The target is a bacterial corrinoid adenosyltransferase.

Target sequence: MKIYTKTGDQGETKLLYGDTVPKDSLAPEAYGSVDELVASIGLIRAEEKLPIEIKEILLRIQRELFIVGAELATTKENRKKLKSKKTLVDDTMVEAIEKEIDFLEEKNGIPEYFVVPGENIISAKFEWSRVVSRRAERKCVTWQNRLEIENSKVVVYLNRLSDLLWMLARDFEEDWTPSK

Starting binder sequence: SNFNMSFETFMKMVDRFFTYLDRGDKESAREVAEELKEASEYFAKNGFDTHADVIEEVVEDMEERLQ

The predicted pose of the binder on its target:
Amino acid sequence: MKIYTKTGDQGETKLLYGDTVPKDSLAPEAYGSVDELVASIGLIRAEEKLPIEIKEILLRIQRELFIVGAELATTKENRKKLKSKKTLVDDTMVEAIEKEIDFLEEKNGIPEYFVVPGENIISAKFEWSRVVSRRAERKCVTWQNRLEIENSKVVVYLNRLSDLLWMLARDFEEDWTPSK
Amino acid sequence: SNFNMSFETFMKMVDRFFTYLDRGDKESAREVAEELKEASEYFAKNGFDTHADVIEEVVEDMEERLQ
């Protein structure tokens, strides 16, 4: 029995339910970018001084991004196999992010000053994850449009996630003091 | 507690399953499905219910194909 299969050697891969696609096609490009997003959030969670409640939010998001990956790895023809809250992104996942954004907006308001990323390491990592999320979103827009995927909430989820990551970056810049 | 199964690692196992299945090697395909089932049970036991649920849905499909 061999650990390698040679399918990967020919630039192809299997999707969740057995469809074969090129490794550089729309679905692998999309779920690969989401996997990178998960890794970038992991860099934030690894910070020792990150508050536990923020670590819990980030871990939930990383788990939900596994669902996002599963949905992206399913062809249009196999979408009937997707299950809400298991392999299909649903409205409750988007709503949870929106509630967290609303809380942060009530807590902190919106900055009156121009904000340049990099005030501290935690805020900078949130900004990194934000732009990674936006790149993943662009890949998922292409996936959705060119494969004619209907009724997916993946793009909406990623769009809200980038807004949450922006708000969280601001939350670690508590004073919003302009540099002198 | 420090588990970090990447989505890419999961997809590599899915690729192995279907590659063995396409070759007619059901024994090797079954071993991959069993490894994924054990991973799902590990995640459920350690509080990673989302990962467990995703993997379980895929394993159920794999098990149907092996019957």

None of these binders has been made or tested, and all structures and effects on binding are computed predictions.

The first design combines E8->T, R16->E and F18->H. On the binder's first helix, E8 hydrogen-bonds through its backbone to the target's like-charged D35, R16 rests against target T5, and F18 lies across target K14, Y17 and G18. Predicted binding is essentially unchanged, and the starting binder remains the working design. T8 adds a side-chain hydrogen bond to D35, E16 still meets T5, and H18 adds a hydrogen bond to the G18 backbone. Any gains may be small or offset by the charge reversal at position 16.

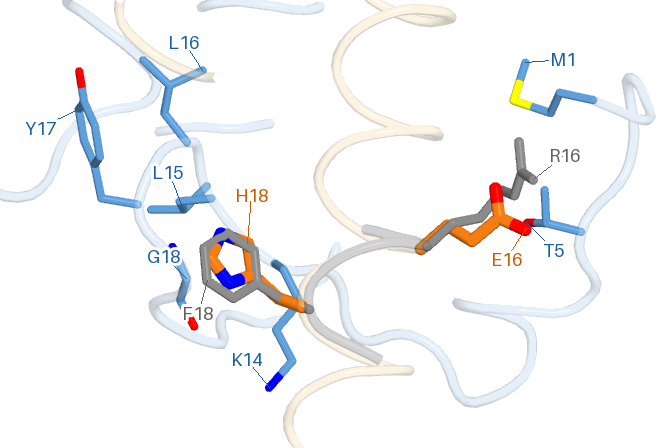
F18->H and R16->E near target T5, K14, Y17 and G18, with old side chains in gray, new ones in orange and target residues in blue. Each close-up shows one of several predicted models, with close polar atoms joined by dashes; a bond that most other predictions lack is treated as absent in the text.

The next design tries M5->R, R16->H and D22->S. Loop residue M5 grazes target F66, R16 meets target T5, and D22 forms a salt bridge with target K14. This binder is predicted to bind more weakly and is set aside. H16 contacts target M1 and hydrogen-bonds to T5, but neither R5 nor S22 holds on to the target. The lost salt bridge is a plausible cost, as is replacing a hydrophobic residue near F66 with a charged one.

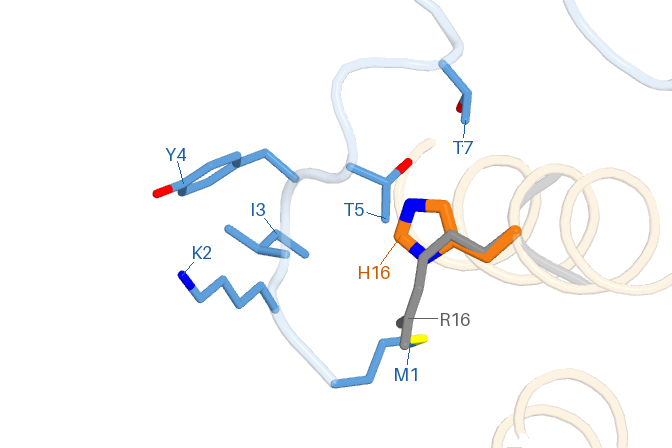
R16->H beside target M1, T5 and T7.

E8->D and D53->S follow, shortening the acid near target D35 and removing a third-helix acid that leans on target K86. The prediction shows no real difference, so the working design stays. D8 only brushes D35, S53 still meets K86, and binder E57 loses touch with target T87. These particular contacts appear to contribute little.

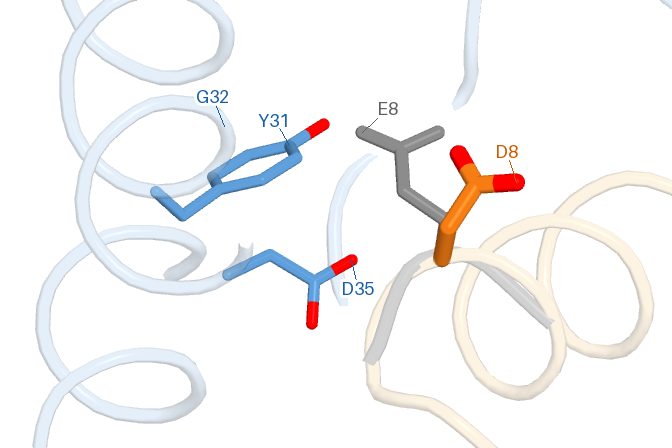
E8->D near target Y31, G32 and D35.

Another design introduces E8->I, F18->M and F48->L. E8 borders target D35, F18 covers target K14, Y17 and G18, and loop residue F48 lies against target R63. The result is predicted to bind much more weakly and is dropped. I8 touches target Y31 and D35 without the backbone hydrogen bond, while M18 and L48 keep their predecessors' partners. Isoleucine may sit poorly beside a carboxylate, or the flat rings may have fitted better, but the contacts do not explain so large a loss.

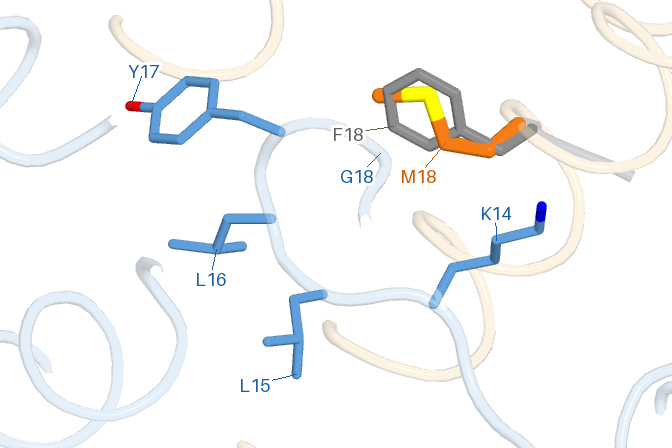
F18->M against target K14, Y17 and G18.

Next come S6->A and D61->M. Loop residue S6 lightly touches target D35 and F66, while D61, on the third helix, rests on target Y17 and forms a salt bridge with target K81. Much weaker binding is predicted, and neither substitution is kept. A6 grazes only F66, and M61 retains Y17 but cannot pair with the lysine. The missing salt bridge is the likeliest cause, although serine may also help cap the start of the first helix.

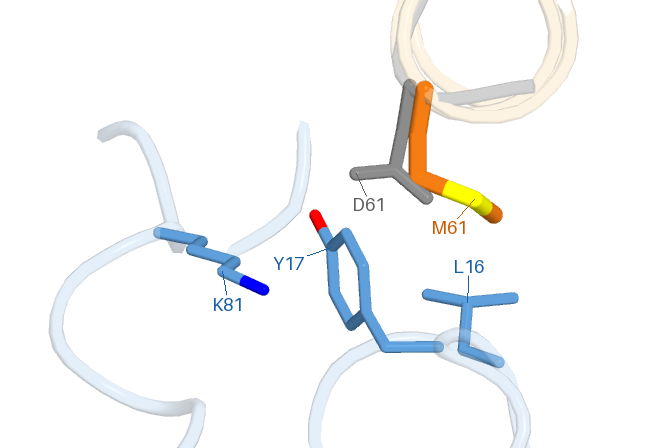
D61->M near target L16, Y17 and K81.

The following design makes M11->W, R16->T and R65->I. M11 nestles among target L15, L16, Y31 and A73, and R16 meets target T5. R65 hydrogen-bonds to the backbone of target Y17, close to the like-charged target K81. This combination is predicted to bind far more weakly and is discarded. W11 reaches target G69, and binder F7 shifts away from target Y31, A70 and A73 toward V34, V38 and L65. The bulky tryptophan probably crowds F7 out of place. T16 also moves to target M1 and I65 loses contact, so the cost may be shared.

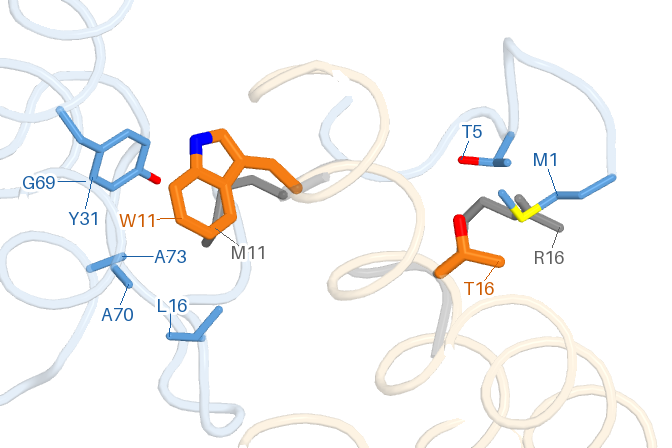
M11->W and R16->T with target M1, T5, L16, Y31, G69 and A73.

F7->M, Y20->F and I55->A are tried together. F7 fills a hollow lined by target Y31, F66, G69, A70 and A73, and its backbone hydrogen-bonds to target D35. Y20 skims target M1 and K2, and I55 skims target F66. The model predicts weaker binding, leaving the working design as it was. M7 touches D35, F66 and G69 but gives up Y31, A70, A73 and the hydrogen bond, while F20 and A55 make no lasting contact. A flexible chain probably fills the hollow less well than a ring.

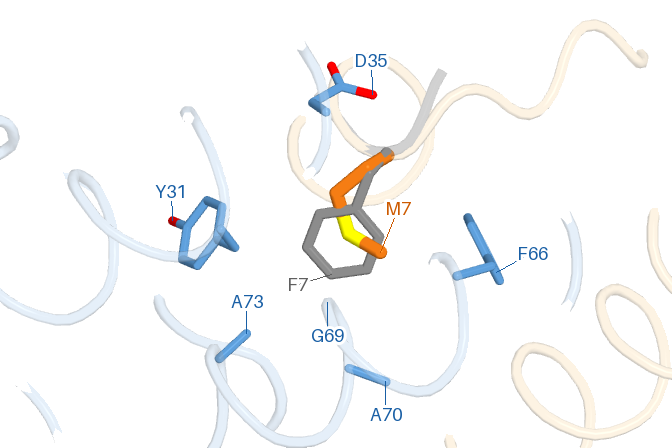
F7->M among target Y31, D35, F66, G69, A70 and A73.

A further design pairs M5->R with E8->Q, changing the methionine that grazes target F66 and the glutamate whose backbone bonds to target D35. It is predicted to bind more weakly and is not retained. R5 again leaves the target, and Q8 makes only slight contact with D35. Since D8 lost the same hydrogen bond without evident cost, suspicion falls on M5->R, which appears in both this design and an earlier weakened one.

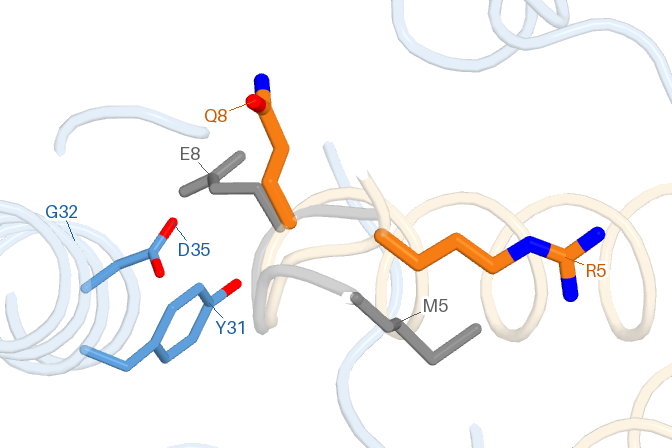
E8->Q and M5->R, with target Y31, G32 and D35.

Then come E8->T, M11->A and F48->E. E8 sits by target D35, M11 contacts target L15, L16, Y31 and A73, and F48 leans on target R63. This binder is predicted to bind more tightly and becomes the working design. T8 hydrogen-bonds to D35 with no charge repulsion, and E48 forms a salt bridge with R63. A11 touches only Y31, while binder F7 now also reaches L16, and binder D15 and R16 gain target T13 and T7, respectively. Better charge matching and a closer seating of the first helix may both help, though no single substitution can be credited.

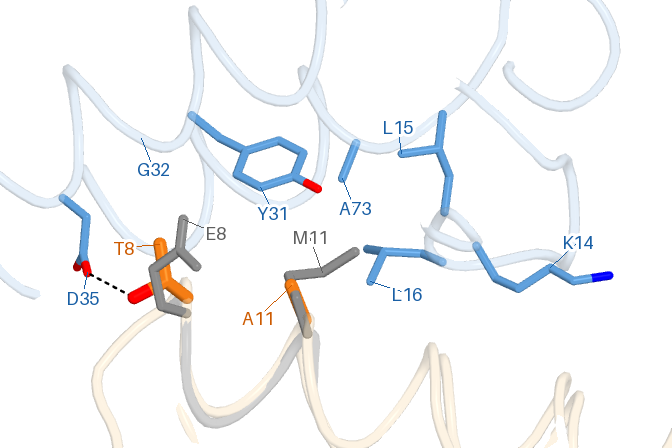
M11->A and E8->T near target L15, L16, Y31, D35 and A73.

On this background, the next design makes F7->L, F18->Y and E35->K. F7 occupies its hollow, F18 covers target K14, Y17 and G18, and E35, on the binder's second helix, brushes target M1. Binding is predicted to weaken, so the substitutions are dropped. Y18 and K35 keep the old contacts. L7 retains target F66, G69 and the backbone bond to target D35 and gains target V34, but loses L16, Y31, A70 and A73. As with methionine, a hydrophobic side chain alone seems insufficient to replace the ring.

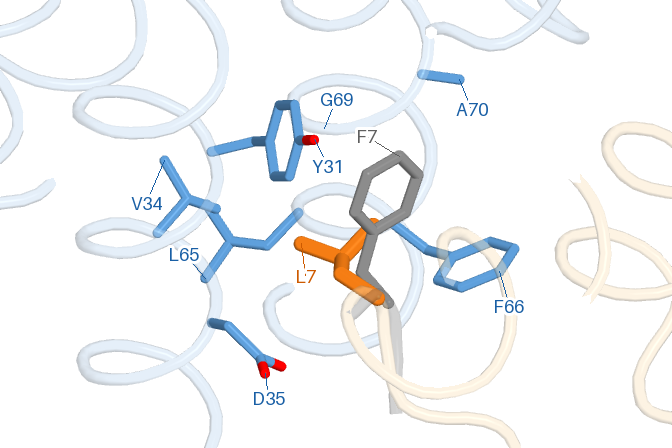
F7->L among target Y31, V34, D35, F66, G69 and A70.

F18->H now returns alongside E48->D. F18 lies over the target's K14, Y17 and G18, and E48 pairs with target R63. Tighter binding is predicted, and this becomes the working design. H18 preserves the ring contacts and hydrogen-bonds to the backbone of target L16 and G18, while the shorter D48 keeps the salt bridge and settles against R63. A polar ring plausibly suits this exposed backbone. However, F18->H brought no net gain with its earlier companions, so D48 or the new background may matter as much.

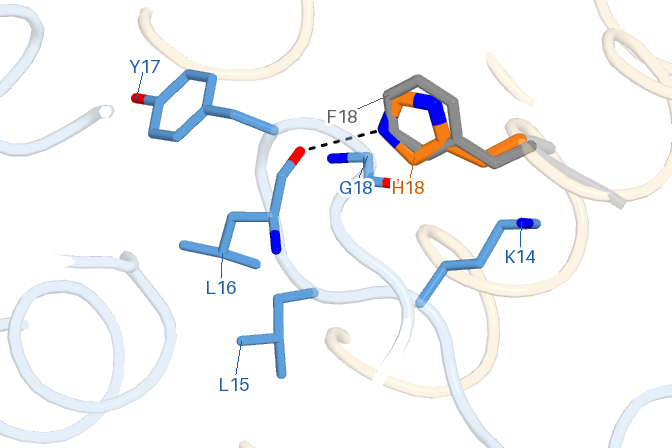
F18->H beside target K14, L16, Y17 and G18.

The next design carries D48->F and E57->D. D48 pairs with target R63, while E57, on the third helix, forms salt bridges with target K83 and K86 and touches T87. It is predicted to bind much more weakly and is set aside. F48 lies against R63 without a charge to offer, and D57 reaches only K83. Binder V54 and V58 gain target A70 and Y17, respectively, while H18 loses Y17. The broken charge pairs probably account for the decline, with aspartate apparently too short to span the lysines.

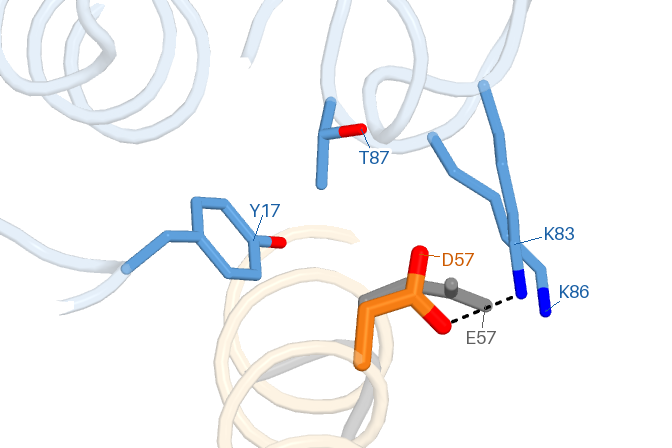
E57->D near target K83, K86 and T87.

S28->N, E31->A and E38->R all alter the binder's second helix. E31 just reaches target M1, while S28 and E38 have no persistent target partner. Predicted binding stays about level, and the working design is unchanged. A31 still grazes M1, and N28 and R38 remain out of contact. These positions seem too peripheral for even a charge reversal to matter much.

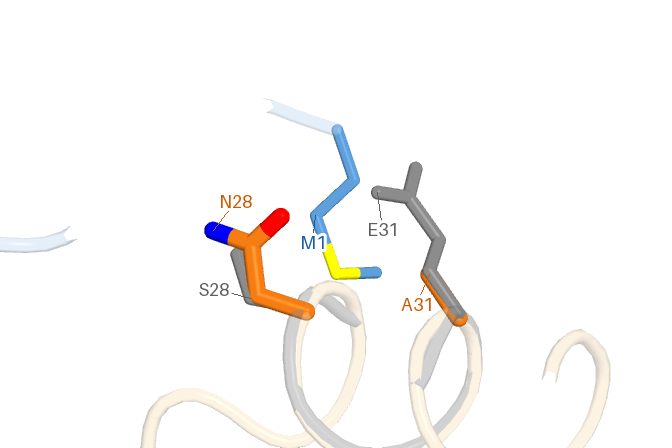
E31->A and S28->N, with target M1.

S28->N is then paired with S6->N. S28 is away from the interface, and S6 skims target D35 and F66. The design is predicted to bind about as tightly as before and is not adopted. N6 rests against D35 and binder D15 gains a hydrogen bond to target T7, but binder T8 fits less closely against D35. These small changes may cancel.

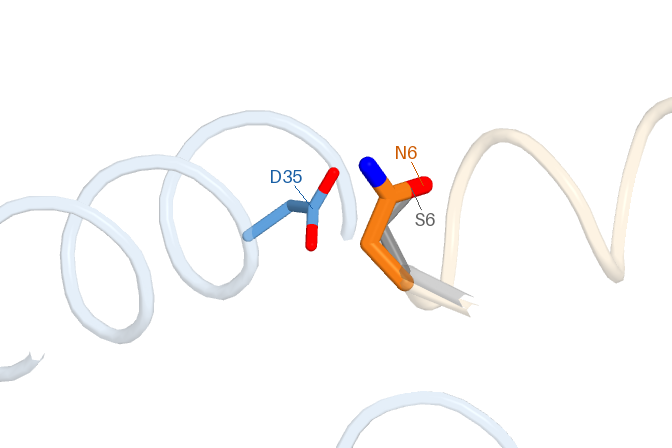
S6->N beside target D35.

Another design combines F7->K, E35->N and D61->S. F7 sits in the hydrophobic hollow, binder E35 touches target M1, and D61 contacts target Y17 and pairs with K81. The prediction is for far weaker binding, and all three are discarded. K7 meets target D35, F66 and G69 but loses Y31, A70, A73 and the backbone hydrogen bond. N35 keeps M1, and S61 keeps Y17 without the salt bridge. A charge in the hollow and the loss of the acid at position 61 are both likely costs, consistent with earlier substitutions at these sites.

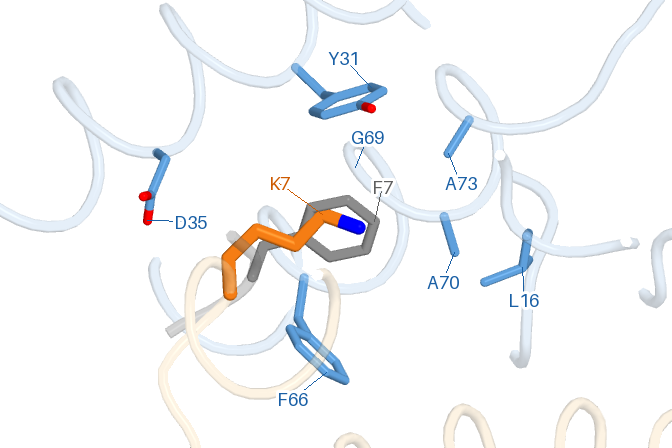
F7->K among target Y31, D35, F66, G69, A70 and A73.

V14->A and R16->E come next. V14 touches target L16, and binder R16 now stretches along target M1, T5 and T7. Little change in binding is predicted, so the working design stands. A14 still reaches L16, E16 lets go of the target, and binder T8 gains a backbone hydrogen bond to target D35. The arginine's contacts with the target's N-terminal loop appear dispensable.

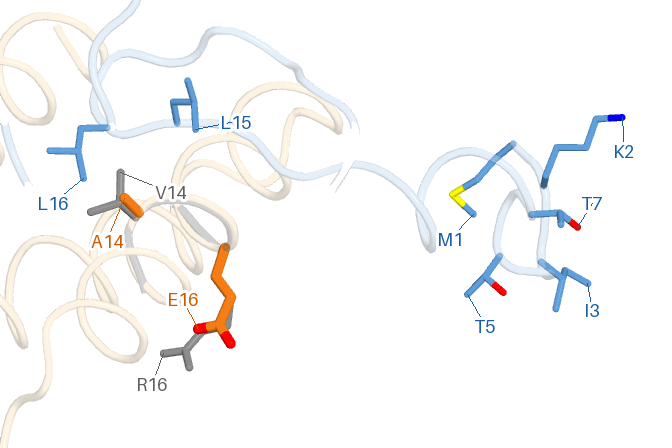
R16->E and V14->A near target M1, T5, T7 and L16.

S6->N is tried again, with K26->Y. S6 brushes target D35 and F66, while K26, on the second helix, has no regular target contact. The two leave predicted binding about the same and are not carried forward. N6 again lies against D35, binder T8 trades close packing there for a backbone hydrogen bond, and Y26 finds no partner. Asparagine seems to rearrange this edge of the interface without strengthening it.

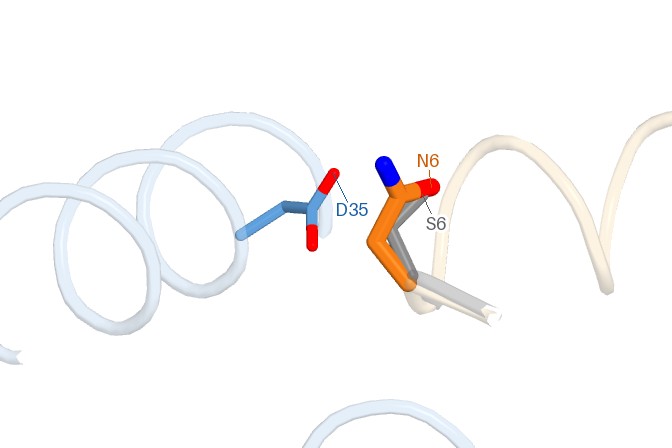
S6->N next to target D35.

The best design overall is the working design, which carries E8->T, M11->A, F18->H and F48->D and is predicted to bind more tightly than the starting binder.

Final binder sequence: SNFNMSFTTFAKMVDRFHTYLDRGDKESAREVAEELKEASEYFAKNGDDTHADVIEEVVEDMEERLQ

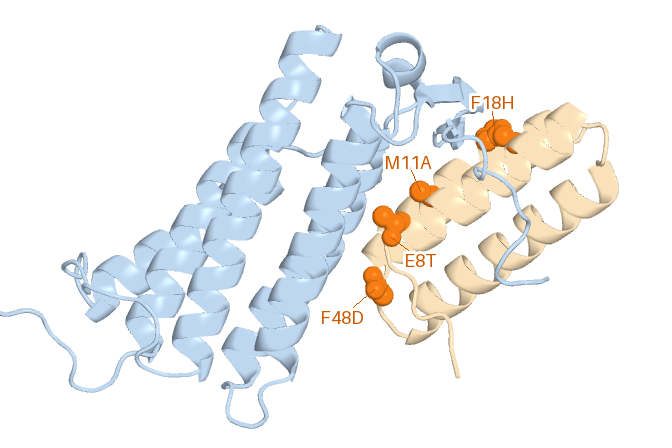
The final complex, with the target in pale blue, the binder in pale orange and side chains that differ from the start as orange spheres.

The predictions favor a hydrophobic center surrounded by matched charges and hydrogen bonds, although these preferences are inferred from substitutions made in groups. Binder F7 fills the hollow formed by target Y31, F66, G69, A70 and A73, and every design replacing it is predicted to bind more weakly. Binder F10, V54 and V58, never varied, extend the hydrophobic contact over target L16, F66 and I67. Beside F7, a small residue at position 11 and a small, neutral hydrogen-bonding residue at position 8 are favored. At position 18, histidine offers both a ring and hydrogen bonds to the target backbone.

Around this center, the predictions favor acids facing the target's basic residues: binder D22 opposite K14, D48 opposite R63, D61 opposite K81, and the longer E57 reaching both K83 and K86. They argue against removing these charges, shortening E57, crowding position 11 or putting arginine at position 5. Binder positions 26, 28, 31 and 38 appear tolerant, and the contacts of position 16 seem optional.